# Substitutions in a helical minibinder against CheD

The starting design is a 75-residue minibinder that lays two helices against its target, the probable chemoreceptor glutamine deamidase CheD from Clostridia.

Target: MEILTIGIAESKIARSPDKLATYGLGSCIGLVLYDPVIKIGGMVHIMLPAAPKDTRDINKFKFADTGVTELIRMMLREGAIKDRLVAKAAGGANMFSSLNSNILNIGQRNKEMCEKILRENNIVLAGEDTGGSSGRSIEFCCESSILQVRSVSPKSIKYI

Starting binder: MEEPLSYLLQPLEILEYVLYENDGDGISEIKTAFRIVARMIDQISREVRRSRDPREQRQMREIDDLKRELRRMLQ

Structure prediction before any mutation:
């Protein structure tokens, strides 16, 4: 059993019994796609909601619209069946909550774009721990399908 | 693992993204957020200069460069 770690704007695929993890989810979203029949999981660490119009030479995993789309393609390439995919997500905190600003609430905008792409692909969001103002780290187990979410302020652990 | 000062760089990258996206709308909100982040960066920069960690030194230069660029764009 290995734990595969991804950083900001990265994505990896893992198979049971391995795990996927990412850290430092402030306004970023950690999103997991999972095929429960063949137990293949994928995780992406999204930083910003939408890629610029000129998409040449961009890192697709940095943006929710391109990163979730590319993770879907990667999962299918690895043998997952689209109609079986389920999603789980965490993060999306408001880093500027004291300013009461909609344009600066990138966390919410990341969440909304992830939800949009999932809806467009008919992928169920089976669990989420998004929003708020607390930093999070996550670990996904491909064997159990459980996403562990650790929050830092206040310290807590959730299983979704 | 992530770079050690990502928690300072990410807010600046967010402000740059929002400023570019809105083409000047909401600039007052962006200026307010920038002052908060810039003050935090100034407070931490002394500790980074003392640390002698090459990764922190490199990242601090990147942070300072983006901070100066955003300050110019917000004038």
């Amino acid at each position: 059993m290995e734990i595969l770690t991804i950083g900001i704007a990265e994505s990896k695929i893992a198979r049971s019994p391995d795990k996927l993890a990412t850290y430092g989810l402030g306004s970023c979203i950690g999103l997991v796609l999972y095929d429960p029949v063949i137990k293949i999981g994928g995780m992406v660490h999204i930083m910003l909601p939408a890629a610029p119009k000129d998409t040449r030479d961009i890192n697709k995993f940095k943006f929710a619209d391109t990163g979730v789309t590319e993770l879907i393609r990667m999962m299918l390439r690895e043998g997952a069946i689209k109609d079986r995919l389920v999603a789980k997500a965490a993060g999306g905190a408001n880093m500027f909550s004291s300013l009461n600003s909609n344009i600066l609430n990138i966390g919410q905008r990341n969440k909304e774009m992830c939800e949009k792409i999932l809806r467009e692909n008919n992928i169920v969001l089976a669990g989420e721990d998004t929003g708020g103002s607390s930093g999070r780290s996550i670990e996904f187990c491909c064997e159990s399908s459980i996403l562990q979410v650790r929050s830092v302020s206040p310290k807590s652990i959730k299983y979704i | 693992m992530e770079e050690p000062l990502s928690y300072l760089l990410q807010p600046l990258e967010i402000l740059e993204y929002v400023l570019y996206e809105n083409d000047g709308d909401g600039i007052s909100e962006i200026k307010t957020a920038f002052r908060i982040v810039a003050r935090m960066i100034d407070q931490i920069s002394r500790e980074v200069r003392r640390s002698r960690d090459p990764r922190e030194q490199r990242q601090m230069r990147e942070i300072d460069d983006l901070k100066r660029e955003l300050r110019r764009m917000l004038q």

The binder's first helix makes most of the contacts. Its Q10 and E13 lie against target M47, P11 against M95, and L15 against F96, while I14, Y17 and V18 gather around target I106. Binder Y17 also hydrogen-bonds to the backbone of target A50, and E21 forms a salt bridge with target R109. The second helix covers a hydrophobic patch formed by target F96, L99 and I103.

All structures and binding effects here are computational predictions, with no experimental measurement involved. Each mutant is compared with its parent, the best design up to that point.

## A33G

A33G ranks about level with the starting design, which remains the parent. Binder A33, in the second helix, rests on target F96, and glycine only grazes F96 and L99. Binder P11 and I14 pick up contacts with F96, which may compensate for the missing methyl group.

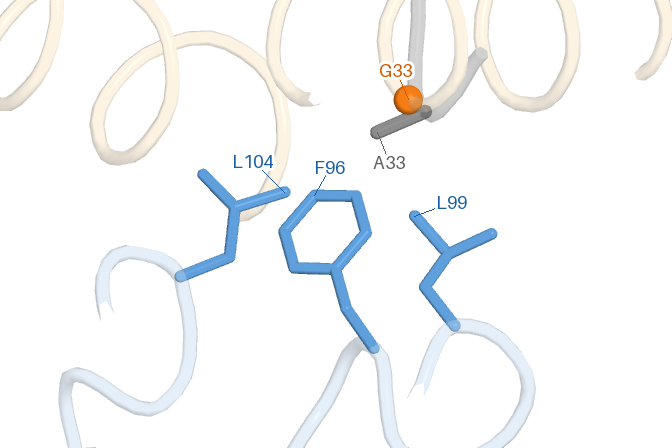
A33G near target F96, L99 and L104, with the old side chain in gray, the new one in orange and target residues in blue. The close-ups each come from a single predicted structure, whose polar contacts are dashed; the discussion ignores those that don't recur across predictions.

## E2R

Predicted binding is essentially unchanged by E2R, and the parent stays. The glutamate, in the binder's N-terminal loop, touches target I8, whereas arginine finds no lasting partner. That contact seems to be worth little.

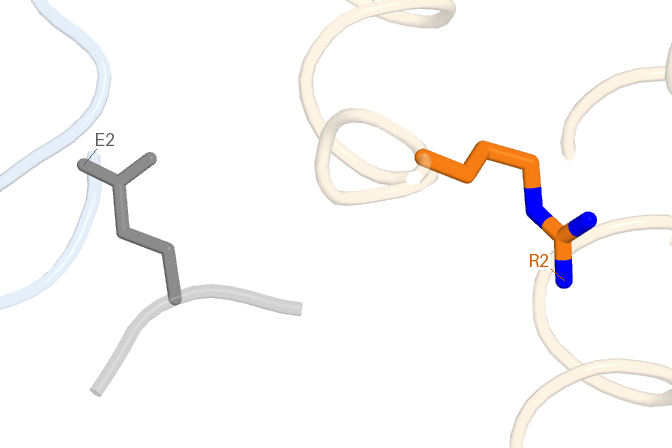
E2R, with the old binder laid onto the new pose and no target residue close enough to be drawn.

## P11N/V37T

With P11N/V37T the modelled interface improves, and this mutant becomes the parent. Binder residue 11 moves its contact from target M95 to F96, while T37, in the second helix, only brushes the F96 ring that valine lay against. Binder Q10 leaves target M47, but E3 gains a hydrogen bond to target S137, and Y7 settles on target G24 and G26.

Replacing proline restores a backbone NH and may let the start of the first helix seat better. Because the substitutions come together, neither can take the credit alone.

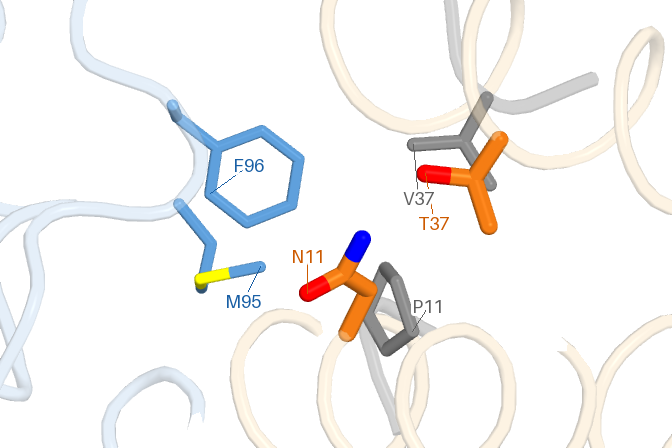
P11N and V37T with target M95 and F96.

## I14V

I14V ranks higher and is carried forward, making the parent P11N/I14V/V37T. Isoleucine at this first-helix position reaches both target F96 and I106; valine, one carbon smaller, keeps only I106. Binder V18 also loses target L104.

The gains come earlier in the helix, where binder S6 hydrogen-bonds to the backbone of target G24 and Y7 adds contacts with target L25 and G135. A smaller hydrophobic side chain plausibly lets the helix lie closer to that end of the site.

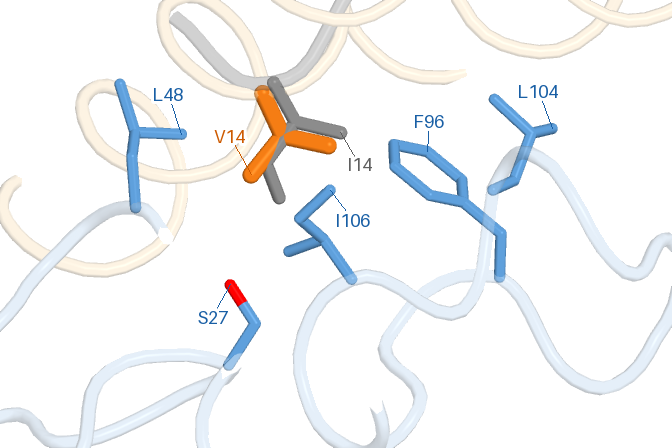
I14V among target S27, L48, F96, L104 and I106.

## N11W/D25V

N11W/D25V is predicted to impair binding severely and is dropped. Tryptophan spans target M95 and F96, where asparagine meets only F96. Residue 25, in the loop between the binder's helices, is at the fringe of target I103 before and after.

Binder E3 and S6 lose their hold on target G24, and Y7 loses target L25. The bulky indole may prop the helix away from the surface, although valine could also disturb the connecting loop.

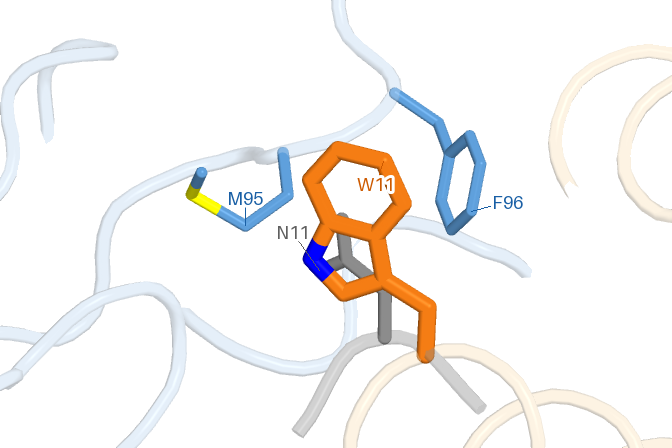
N11W with target M95 and F96.

## E13R/I30F

The modelled interface deteriorates with E13R/I30F, so the parent is retained. Arginine keeps binder residue 13 against target M47, but replaces a salt bridge to target K62 with two positive charges close together. In the second helix, phenylalanine gives up I30's contact with target I103 and hardly reaches L104, and binder E29 loses I103 too. Repulsion, poorer packing or both could be responsible.

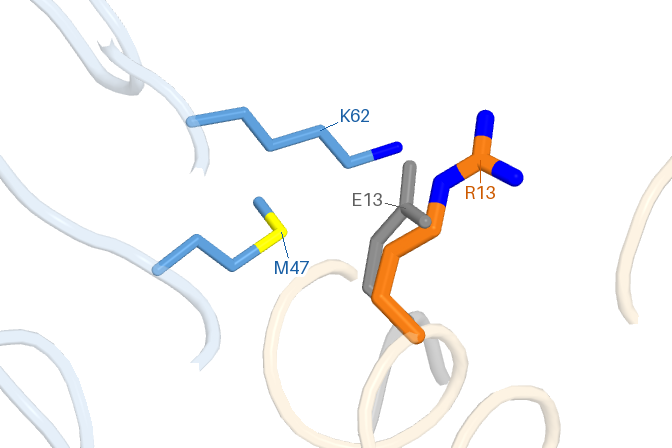
E13R beside target M47 and K62.

## A33K

Predicted binding is much weaker with A33K, which is not kept. Lysine touches target L99 as well as the F96 that alanine contacts, but it brings a long, charged side chain into a hydrophobic patch. Binder E29 comes off target I103, suggesting that the second helix shifts to make room.

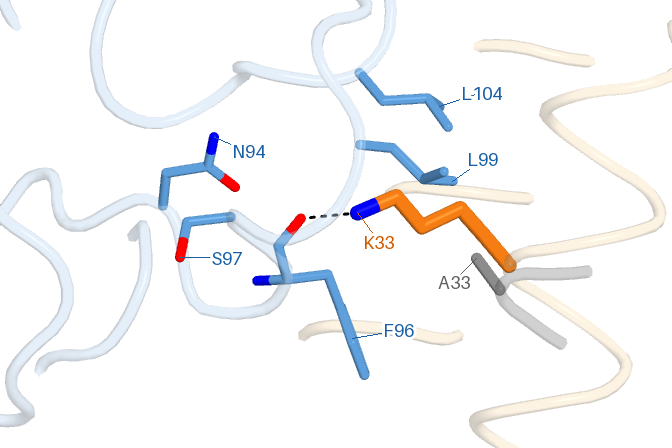
A33K among target N94, F96, S97, L99 and L104.

## A33V

A33V ranks lower, and alanine stays. Valine still contacts target F96, but binder L15 loses that ring and Y7 loses target L25 and M95. Since even an uncharged side chain hurts, size seems to matter here, and valine's branching also suits a helix less well. Glycine's neutral result in the starting design fits a position with little spare room.

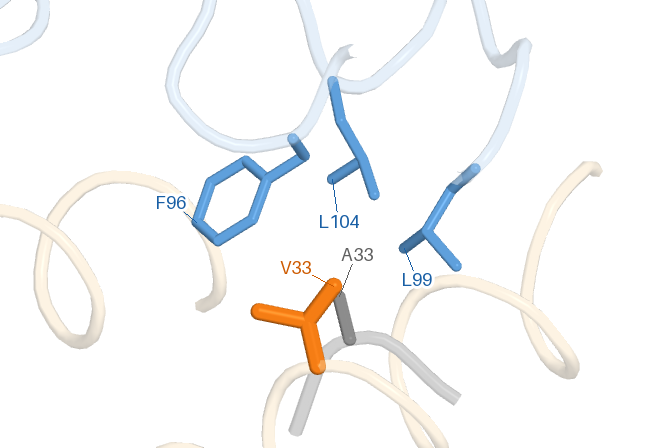
A33V with target F96, L99 and L104.

## L15T

L15T leaves predicted binding about where it was and is not adopted. Binder L15 leans on target F96 from the first helix, and the shorter threonine scarcely reaches it. Binder A33 gains a contact with target L104, perhaps offsetting the loss. A full-sized leucine is apparently dispensable.

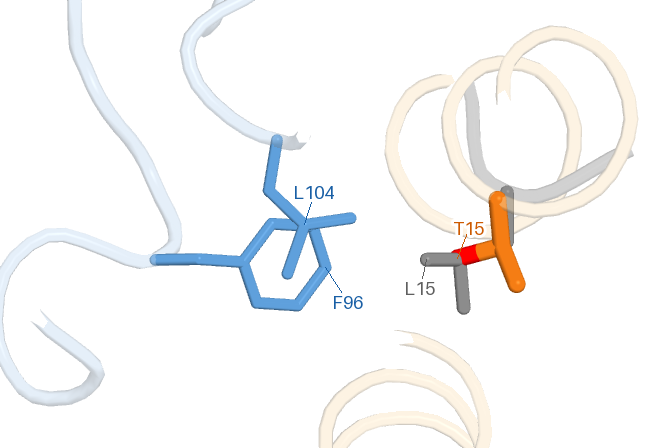
L15T near target F96 and L104.

## K31R

There is no appreciable change in rank with K31R, so the parent stands. Neither side chain at this second-helix position makes a persistent contact with the target, and the charge is conserved, leaving little for the interface to respond to.

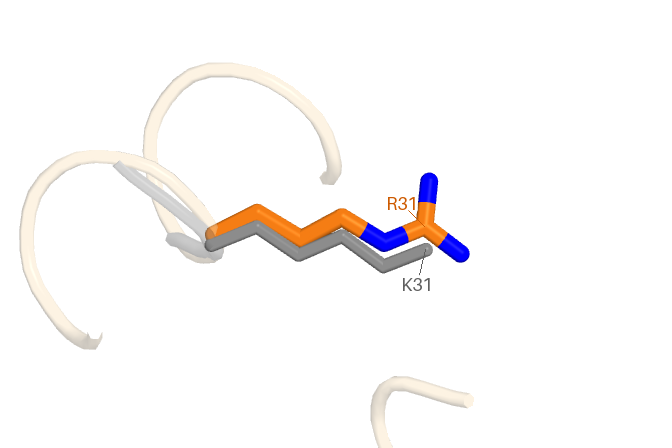
K31R, with no target residue near enough to be drawn.

## E13F

E13F is expected neither to help nor to hurt, and is not carried forward. Phenylalanine maintains the contact with target M47 but cannot form glutamate's salt bridge with target K62. Either the bridge contributes little, or hydrophobic contact with the methionine makes up for it.

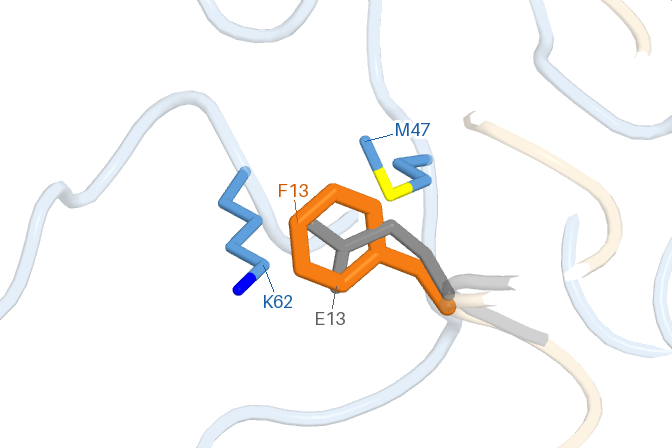
E13F beside target M47 and K62.

## E2K/L15K

E2K/L15K ranks far lower and is discarded. The mutant has no reliably predicted pose, so its contacts cannot be read. In the parent, binder E2 has no steady partner and L15 lies against target F96. A charge beside that ring is the likelier cause, since a positive residue at position 2 was tolerated earlier, but neither lysine is tested alone.

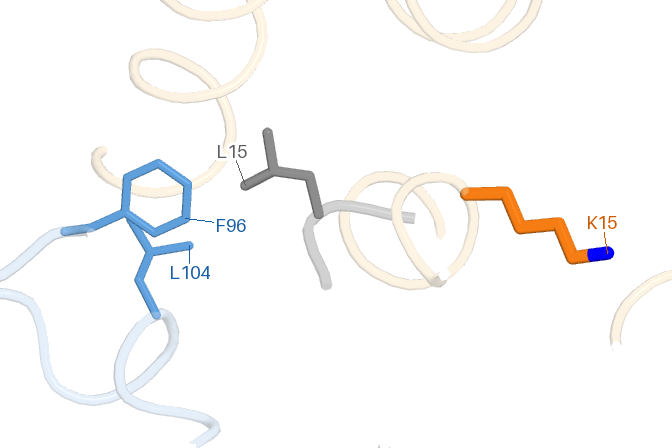
L15K near target F96 and L104, with the mutant laid onto the earlier design's pose.

## E13V

The modelled interface is neither better nor worse with E13V, and the parent is unchanged. Valine, like phenylalanine, keeps target M47 and forfeits the salt bridge to K62. Binder Q10 regains M47, while the S6 hydrogen bond to target G24 and the Y7 contact with target L25 disappear. Losing those contacts is therefore not always costly.

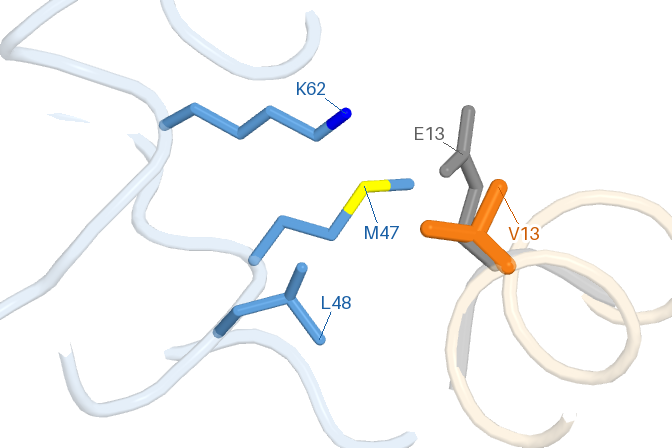
E13V with target M47, L48 and K62.

## E3L/I30Y

E3L/I30Y is expected to hurt binding greatly and is set aside. Binder E3, at the start of the first helix, lies on target Y23 and G24, whereas leucine holds no stable contact. Tyrosine at binder position 30 keeps target I103 and adds L104, yet neighbouring E29 loses I103. The S6 and Y7 contacts with target G24 and L25 also go.

Both mutants with an aromatic residue 30 pull E29 off I103, which hints at crowding, but each carries another substitution that could explain the decline.

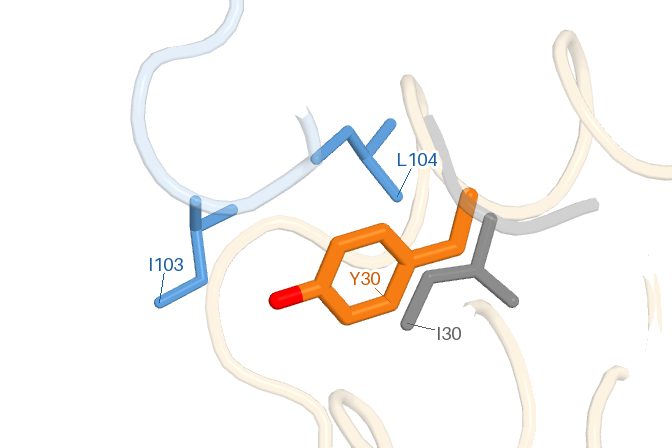
I30Y against target I103 and L104.

## E2R in the P11N/I14V/V37T background

In this parent, E2R is predicted to improve binding, and it is carried forward. Neither glutamate nor arginine makes a steady contact with the target, so the contacts do not explain the gain. The same substitution was neutral in the starting design, where glutamate touched target I8, so its effect may depend on how the N-terminus sits.

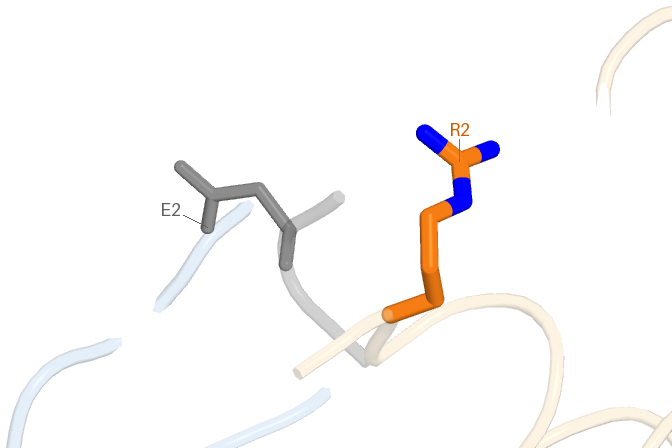
E2R, with the old binder superposed on the new pose and no target residue within drawing range.

## L9H

Predicted binding is weaker with L9H, so the E2R-containing parent stays. Binder L9, in the first helix, only skims target I8, and histidine has no lasting contact. Binder S6 comes away from target G24 and Y7 from target L25, while V18 gains target L104 and I106. The helix may be tilting, or histidine may stabilize it less well than leucine.

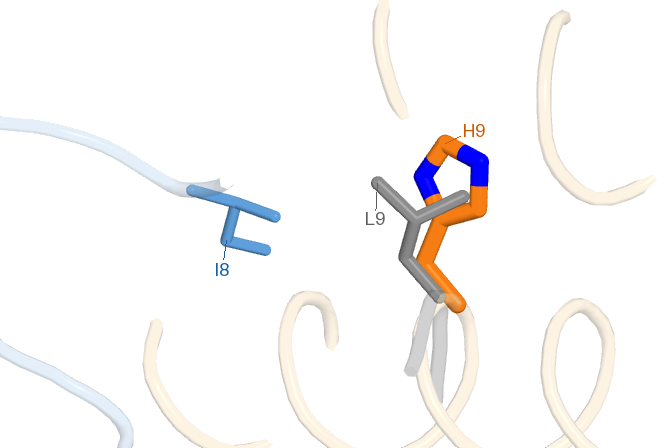
L9H near target I8.

## V18E/E21D

V18E/E21D ranks below the parent and is not retained. The salt bridge to target R109 passes from binder residue 21 to the new E18, and the shorter D21 is left without a partner. Binder residue 18 gives up its hydrophobic contact with target I103, E29 also loses I103, and Q10 loses a hydrogen bond to the backbone of target C28. Moving the bridge seems not to repay these losses, though the two substitutions cannot be separated.

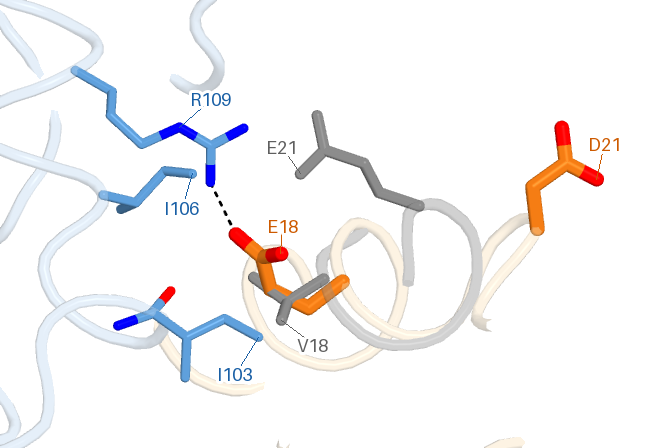
V18E and E21D with target I103, I106 and R109.

## The resulting design

The best design is E2R/P11N/I14V/V37T. It ranks far higher than the starting design, and its interface is predicted with confidence.

Final binder: MREPLSYLLQNLEVLEYVLYENDGDGISEIKTAFRITARMIDQISREVRRSRDPREQRQMREIDDLKRELRRMLQ

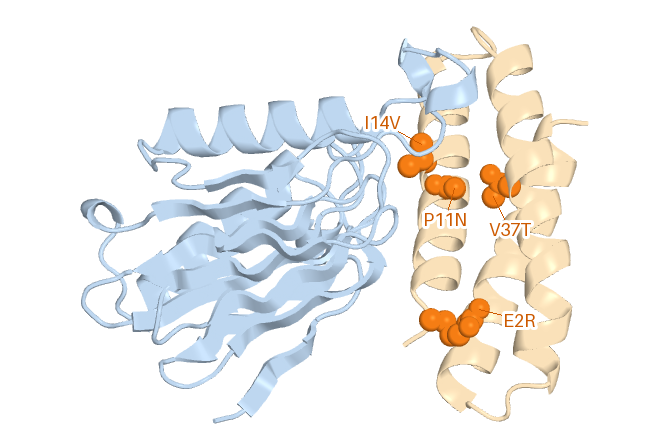
The whole final complex, with the target in pale blue, the binder in pale orange and the side chains that differ from the start as orange spheres.

## What CheD wants from a binder

The predictions favor a first helix that lies close along target G24 to C28. Binder S6 and Q10 offer hydrogen bonds to that backbone, Y7 lays its ring over it, and E3 hydrogen-bonds to target S137. Farther along, aromatic Y17 covers target L48, P49 and I106 and bonds to the A50 backbone, and E21 pairs with target R109. These roles rest mainly on modelled contacts, as none of these residues is varied alone.

Around target F96, L99, I103 and I106, the predictions favor compact, uncharged side chains. Valine outranks isoleucine at binder position 14, position 33 suits alanine or glycine, and position 15 accepts leucine or threonine. Asparagine at 11 and threonine at 37 are supported as a pair. In the second helix, T32 and I36 cover target L99, while E29 hydrogen-bonds to target S101 and rests on I103, a contact lost in several lower-ranking mutants.

Binder position 13 is more permissive, taking glutamate, phenylalanine or valine against target M47. Away from the main contacts, leucine is preferred to histidine at 9, and arginine at 2 is favored in the later background.

The clearest thing to avoid is bulk or charge at binder position 33. With less certainty, since the evidence comes from paired substitutions, the predictions also disfavor large aromatics at 11 and 30, charges at 15 and 18, and a positive residue facing target K62.